The starting design is a 94-residue minibinder that rests its second and third helices on a largely helical patch of the target, a DUF86 domain-containing protein from Candidatus Woesebacteria.

Target sequence: MSPVDIQIITRKAKLIEVDLAILAKNQPKSYKQYLKSATSQLIIERLLERIVGKMIDINYHLLSERCGFVPNNYTQSFTELGKRGIVSEKLANELAKSGGLRNALAHEYDEIDPKKIYESIEMALTQVPKYLKSVLKKIYTSCHG

Starting design: SSIEELVREARRELRRAAKDKPLSKLELQRRFVRLALDMDLLEEANFLAKDVEEALERVREESGADDGDLRFDQELVDRFIRFIGEILREKAAA

The two are predicted to dock like this:
Amino acid sequence: MSPVDIQIITRKAKLIEVDLAILAKNQPKSYKQYLKSATSQLIIERLLERIVGKMIDINYHLLSERCGFVPNNYTQSFTELGKRGIVSEKLANELAKSGGLRNALAHEYDEIDPKKIYESIEMALTQVPKYLKSVLKKIYTSCHG
Amino acid sequence: SSIEELVREARRELRRAAKDKPLSKLELQRRFVRLALDMDLLEEANFLAKDVEEALERVREESGADDGDLRFDQELVDRFIRFIGEILREKAAA
């Protein structure tokens, strides 16, 4: 992987870390509190959209540039990382199956499921850092077949 | 100056959006939140959901309106911008 590709992925990882910090500061105490605050819903929806969008960008970049593979959808972008050893298969499957993280990519005029979004907050705060650690560890290695 | 940059850009955007028709509270919240989060200065501005809610409450109290009745014309946008700026500056000074 070229030095430019490493810089792109590293920069996106840092931006995700910033968004995770803001997400943690805005985590509601309960689902009921989340539903009572339109501002909290808007902030969290947008933060998750930014985090997930950057993870998708990283997944595409790694798979296409290192492995010659273009994923077809959200789910495949994560499961292929697991198959190729870039992240553990357990973590890849957890991220791939998250309906809430996928729902965060909905356009602002599309239907958002607030329960799925709320449930994704804790998942993002615990699993996305693990994803970033694994990706950053693997950006200097060749793609596994 | 991160706060001043956010305040300046938010005033410009929200006043433009409110020019022909007052914004609902939700429309104002959506536009402000999107702008604040899309600017690279959000971490430095220490922006939180409760800060926006406090600013909106100050506008409601100053105007004497019920919470659900607020319509944000350019005057109420300016009041919101003043209050959110004050709240963020107070946090930065602490």

Binder helix 2 follows the target from T39 through L42 and I43 to R46 and R50. Helix 3 runs from target V18, I22, K25 and N26 across to T39 and S40. All structures and outcomes here are computed, and none has been checked by experiment. Each step mutates the template, meaning the best design so far, and residues are the binder's unless marked as the target's.

## Step 1: L42->Q

Predicted binding holds steady with L42->Q. This helix 3 leucine touches target I22, whereas glutamine finds no lasting partner. A new salt bridge from D38 to target R50 may offset the loss. The template keeps leucine.

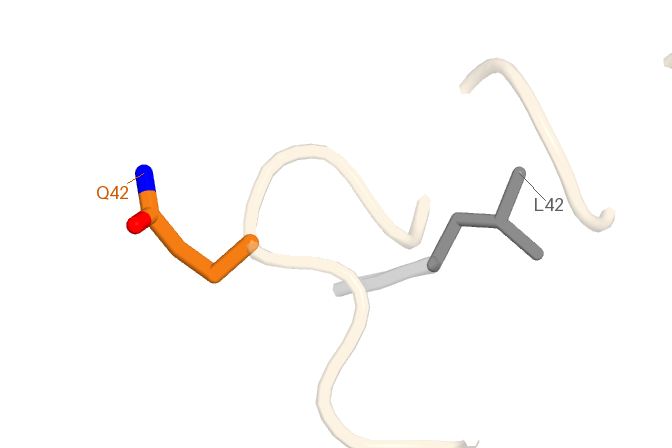
L42->Q, with the old binder overlaid on the new pose, the old side chain gray and the new one orange; target residues, blue in close-ups, are too distant to appear here. Dashes in these pictures mark polar contacts in a single prediction; the text follows the consensus of the predictions, so the two can differ.

## Step 2: E53->D

The E53->D variant comes out ahead in predicted affinity. In helix 3, glutamate rests against target T39 and hydrogen-bonds to it. Aspartate bonds to both T39 and the target's loop residue S37, so the shorter side chain seems to place its carboxylate better among these hydroxyls. D53 enters the template.

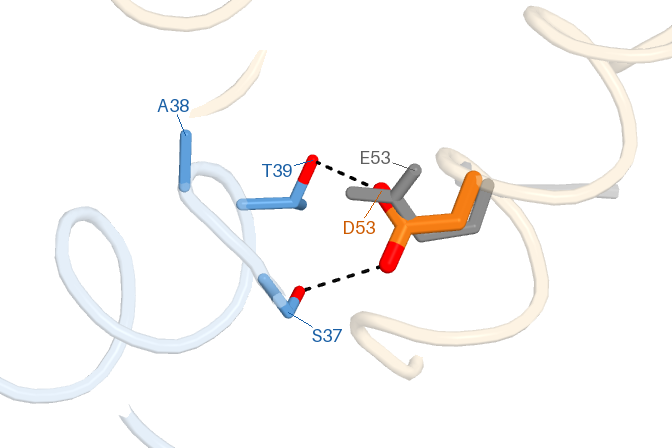
E53->D beside target S37, A38 and T39.

## Step 3: D66->E

For modelled binding, D66->E is neutral. Neither acid makes lasting contact with the target from this loop, and the template stays as it is.

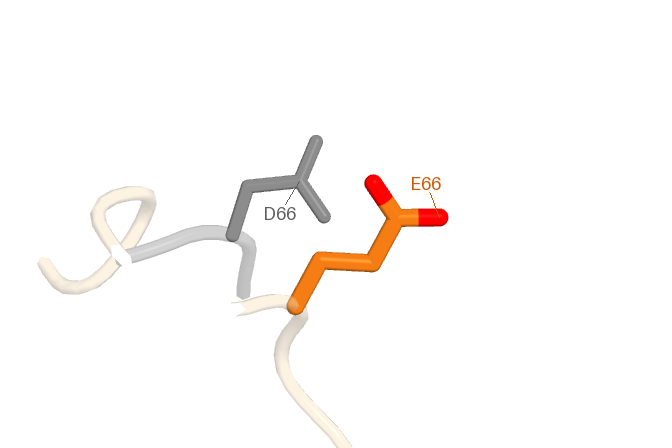
D66->E, with no target residue near enough to draw.

## Step 4: Q29->I

Applied to the template, Q29->I is predicted to disfavor binding. The helix 2 glutamine hydrogen-bonds to target T39. Isoleucine offers only nonpolar contact with target T39 and L42, and V33 loses touch with the latter. The hydrogen bond appears to be worth more, and Q29 stays.

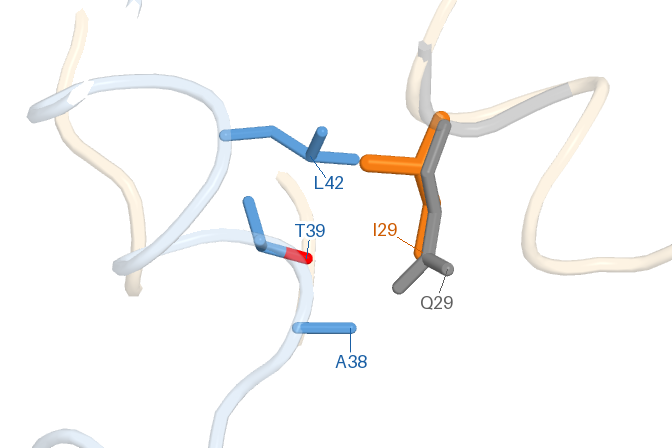
Q29->I with target A38, T39 and L42.

## Step 5: A49->R

The A49->R variant is predicted to be a far weaker binder. In helix 3, alanine sits against target T39 and S40, with a backbone hydrogen bond to target N26. Arginine yields no reliable pose, probably because it is too bulky for so close an approach. It is dropped.

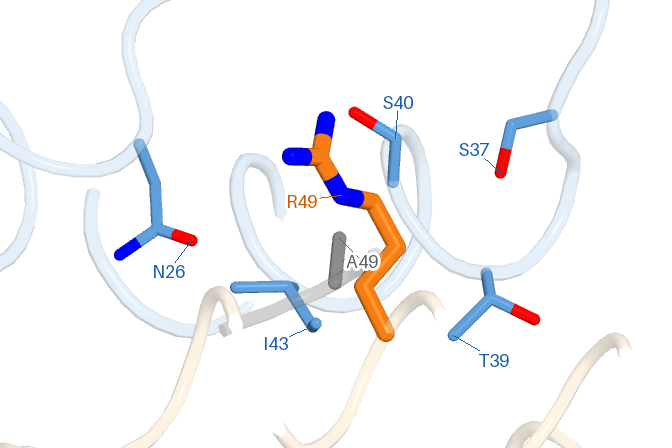
A49->R among target N26, S37, T39, S40 and I43.

## Step 6: L26->Y/L37->S

With L26->Y/L37->S, both in helix 2, predicted binding improves. Tyrosine lies against target A38 and L42, which leucine only grazed. Serine gives up leucine's contact with target L47, but keeps the backbone bond to target R50 and adds hydrogen bonds to target R46 and R50. Elsewhere, E43 meets target I22 and the F47 backbone bonds to target N26. Either mutation could account for the gain, and both are carried forward.

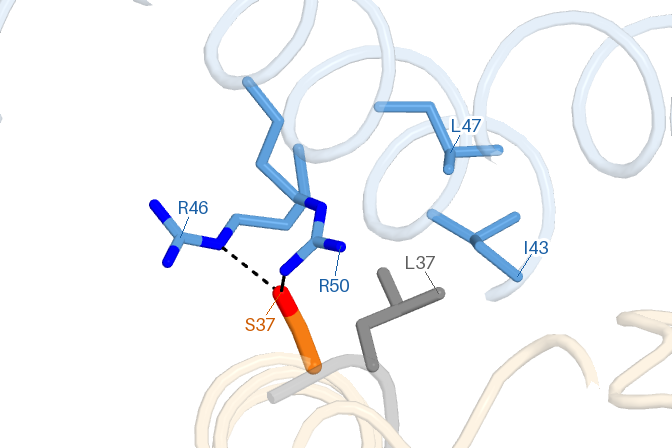
L37->S with target I43, R46, L47 and R50.

## Step 7: S37->L/D53->E

The double reversion S37->L/D53->E falls behind the template in computed affinity. Leucine regains target L47 but lacks serine's side-chain bonds to the arginines, while glutamate holds target T39 and loses target S37. This agrees with step 2, though it does not isolate the serine's share. S37 and D53 remain.

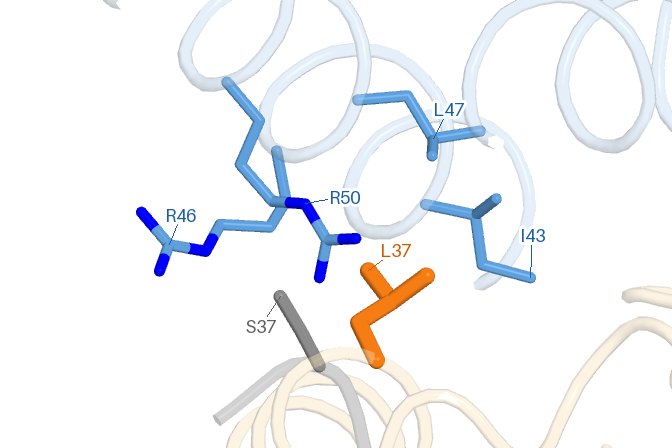
S37->L with target I43, R46, L47 and R50.

## Step 8: R34->E/V52->S

For predicted binding, R34->E/V52->S is highly detrimental. In helix 2, R34 leans on target R46 despite their like charges, and glutamate forms no salt bridge in its place. In helix 3, serine only brushes target T39, where valine sat firmly. Other contacts rearrange too, and the cost cannot be split between the mutations. Neither is kept.

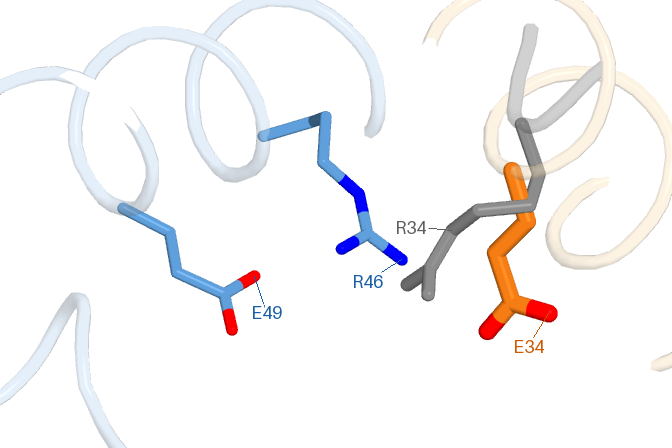
R34->E near target R46 and E49.

## Step 9: V52->N

On its own, V52->N strongly disfavors binding in the model. Asparagine hardly reaches target T39, and Y26 and R30 come away from target L42. Valine's nonpolar branches probably suit the threonine's methyl group, which suggests that its loss also hurt in step 8. V52 stays.

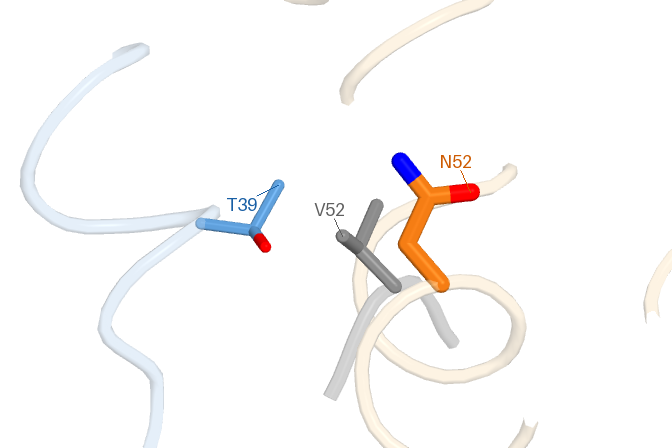
V52->N at target T39, with the old binder overlaid on the new pose.

## Step 10: Q29->G/S37->N

The Q29->G/S37->N variant is expected to bind much more weakly than the template. No dependable pose emerges, so contacts cannot explain the result. Glycine removes the side chain that bonds to target T39, and asparagine may fit the target arginines less well than serine. Both are discarded.

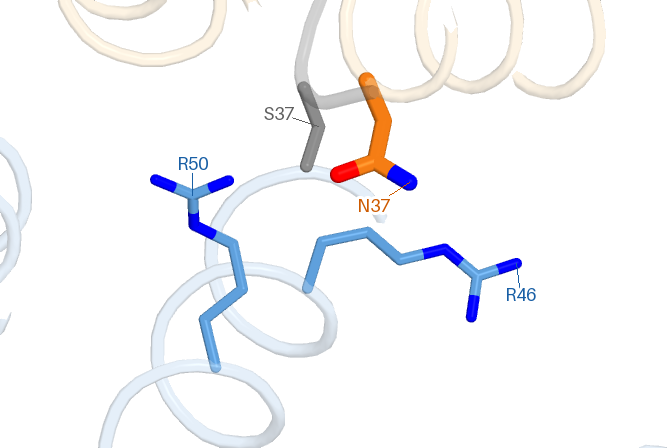
S37->N near target R46 and R50.

## Step 11: D40->S

Predicted binding deteriorates with D40->S. From the loop between helices 2 and 3, aspartate forms a salt bridge with target R50. Serine, uncharged and shorter, makes no stable contact, which likely explains the decline. The template keeps D40.

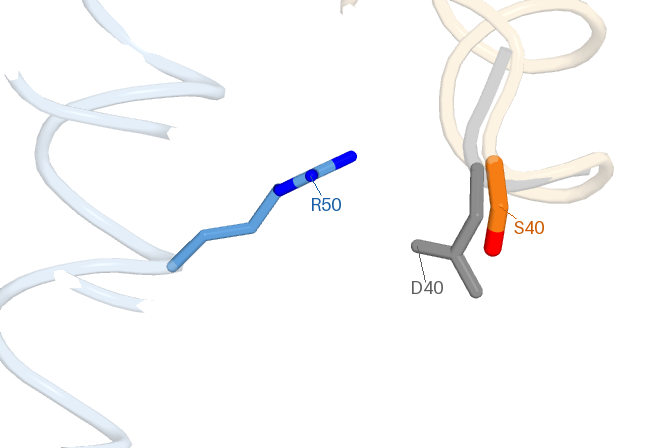
D40->S beside target R50.

## Step 12: Y26->I

The Y26->I variant comes out behind in modelled affinity. Isoleucine still touches target L42 but loses target A38. The ring's longer reach seems useful in this pose, and tyrosine is retained.

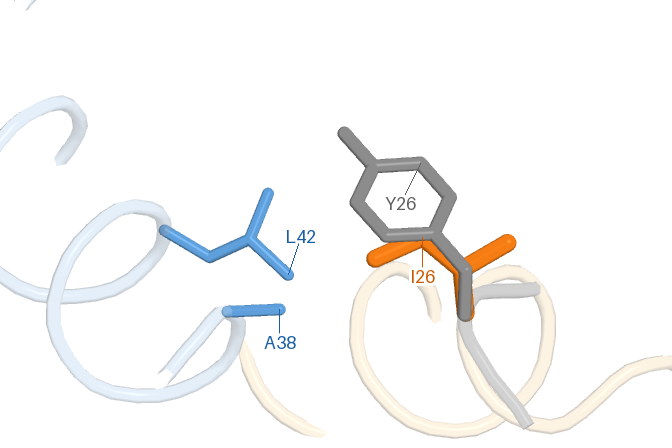
Y26->I with target A38 and L42.

## Step 13: R34->K/E43->F

R34->K/E43->F is neutral for predicted binding. Lysine leaves target R46, shedding both a contact and a like-charge pairing. In helix 3, phenylalanine keeps target V18 and trades target I22 for A21, while S37 loses a hydrogen bond to target R50. Gains and losses may cancel, and the template is unchanged.

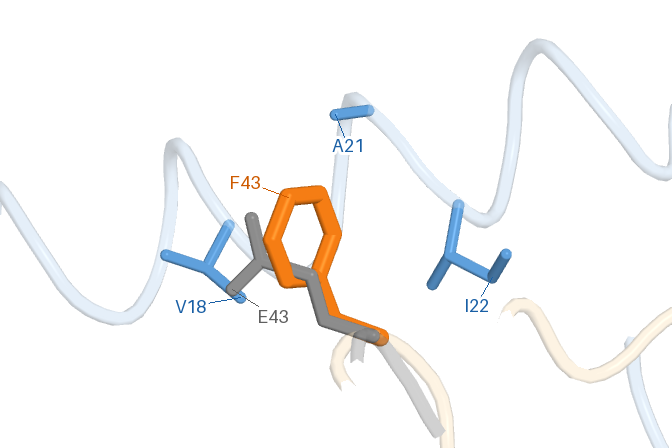
E43->F with target V18, A21 and I22.

## Step 14: A49->Q

In the model, A49->Q disfavors binding. Glutamine keeps target T39 and S40 and adds I43, but the backbone bonds from positions 49 and 47 to target N26 disappear. As with arginine, size is the likely problem, here perhaps by propping the helix away. A49 stays.

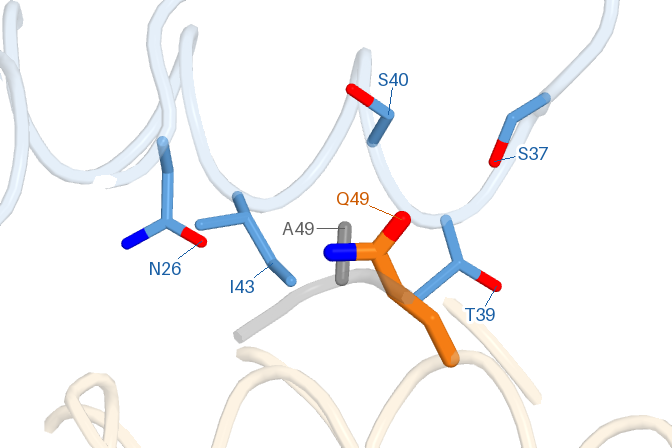
A49->Q among target N26, S37, T39, S40 and I43.

## Step 15: F47->W

The F47->W variant is a weaker predicted binder. Either ring lies on target I43 from helix 3, but with tryptophan the backbone bond to target N26 goes, as does the contact between L42 and target I22. The larger ring may disturb how the helix sits, and it is not adopted.

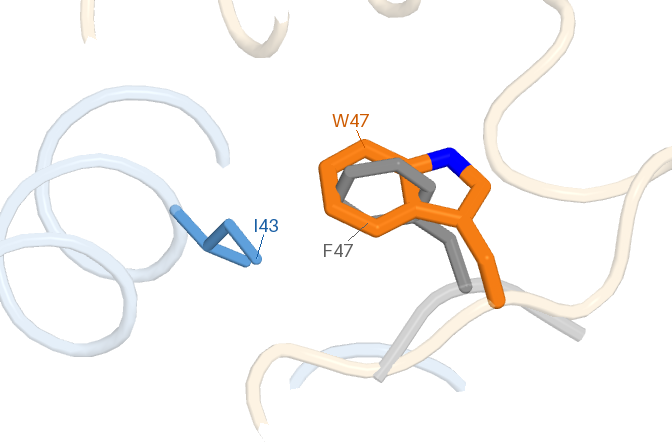
F47->W against target I43.

## Step 16: A49->G

Computed binding deteriorates sharply with A49->G. Glycine only skims target S37, T39 and S40, and the backbone bonds to target N26 are lost again. Glycine also tends to loosen helices. With larger and smaller residues both faring worse, alanine's methyl group appears to match the space, and it remains.

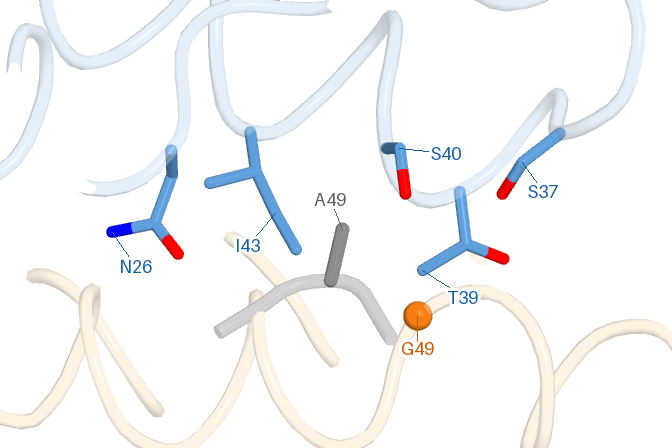
A49->G among target N26, S37, T39, S40 and I43.

## Step 17: N46->Y

The N46->Y variant moves ahead of the template in predicted affinity. In helix 3, asparagine hydrogen-bonds to target K25. Tyrosine instead bonds to the backbone of target N26 and nestles against target N26, S40, I43 and I44, a mixed surface that plausibly suits a ring with a polar tip.

The pose shifts as well. V33 reaches target R46, L42 reaches target R50, and E43 forms a salt bridge with target K25. These changes and the new ring evidently outweigh the loss of the D38 and D40 salt bridges and of Y26's contact with target A38. Y46 joins the template.

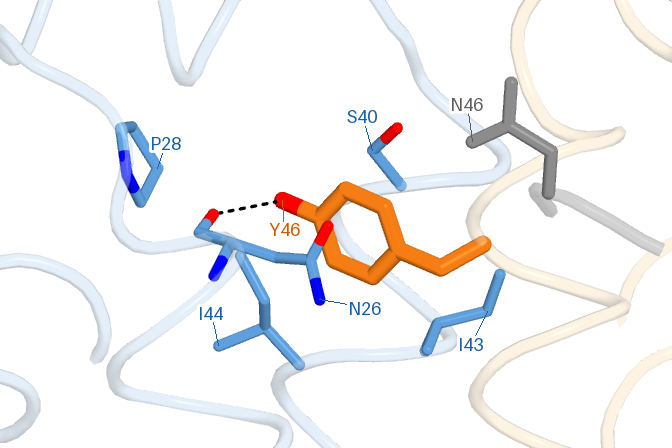
N46->Y with target N26, P28, S40, I43 and I44, the old binder overlaid on the new pose.

## Step 18: D53->A

D53->A is severely detrimental to predicted binding, and the model no longer settles on a pose. Alanine cannot make aspartate's hydrogen bonds to target S37 and T39, including the bond to the T39 backbone, so these probably anchor the helix. D53 is kept.

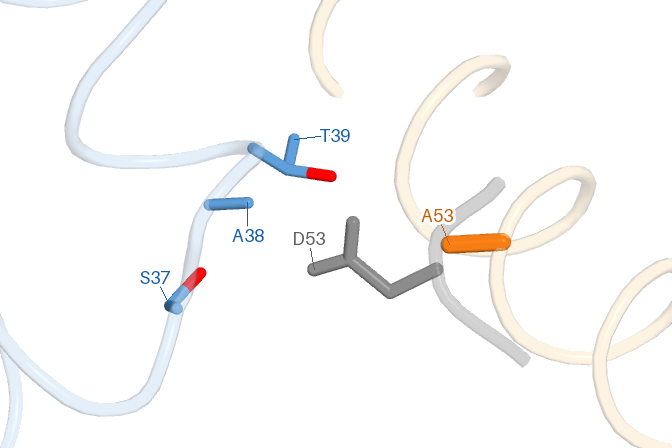
D53->A beside target S37, A38 and T39.

## What the target wants

The best design is the template from step 17, carrying L26->Y/L37->S/N46->Y/E53->D. It has a confidently modelled interface and is predicted to bind far better than the starting design.

Final design: SSIEELVREARRELRRAAKDKPLSKYELQRRFVRLASDMDLLEEAYFLAKDVDEALERVREESGADDGDLRFDQELVDRFIRFIGEILREKAAA

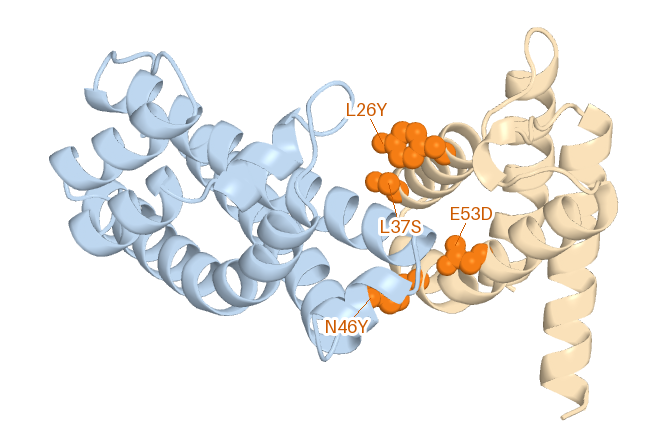
The final complex, with the target pale blue, the binder pale orange and the side chains that differ from the start as orange spheres.

The predictions favor a close fit around target S37, T39 and S40: a short acid at binder position 53, a hydrogen-bonding glutamine at 29, nonpolar valine at 52 and alanine at 49. Next to these, they favor tyrosine at 46, bonding to the backbone of target N26 and covering target I43 and I44. Serine at 37 offers hydrogen bonds to target R46 and R50, though its benefit is never tested alone. V33 and L42 add nonpolar contact, and E43 pairs with target K25.

Y26, D40 and F47 each beat the substitute tried, but those comparisons precede the pose shift, and none of these residues is a main contact afterward. The changes tried at 42 and 66 make little predicted difference.

The predictions argue against bulky residues or glycine at 49, small polar residues at 52, and giving up the hydrogen-bonding side chains at 29 and 53.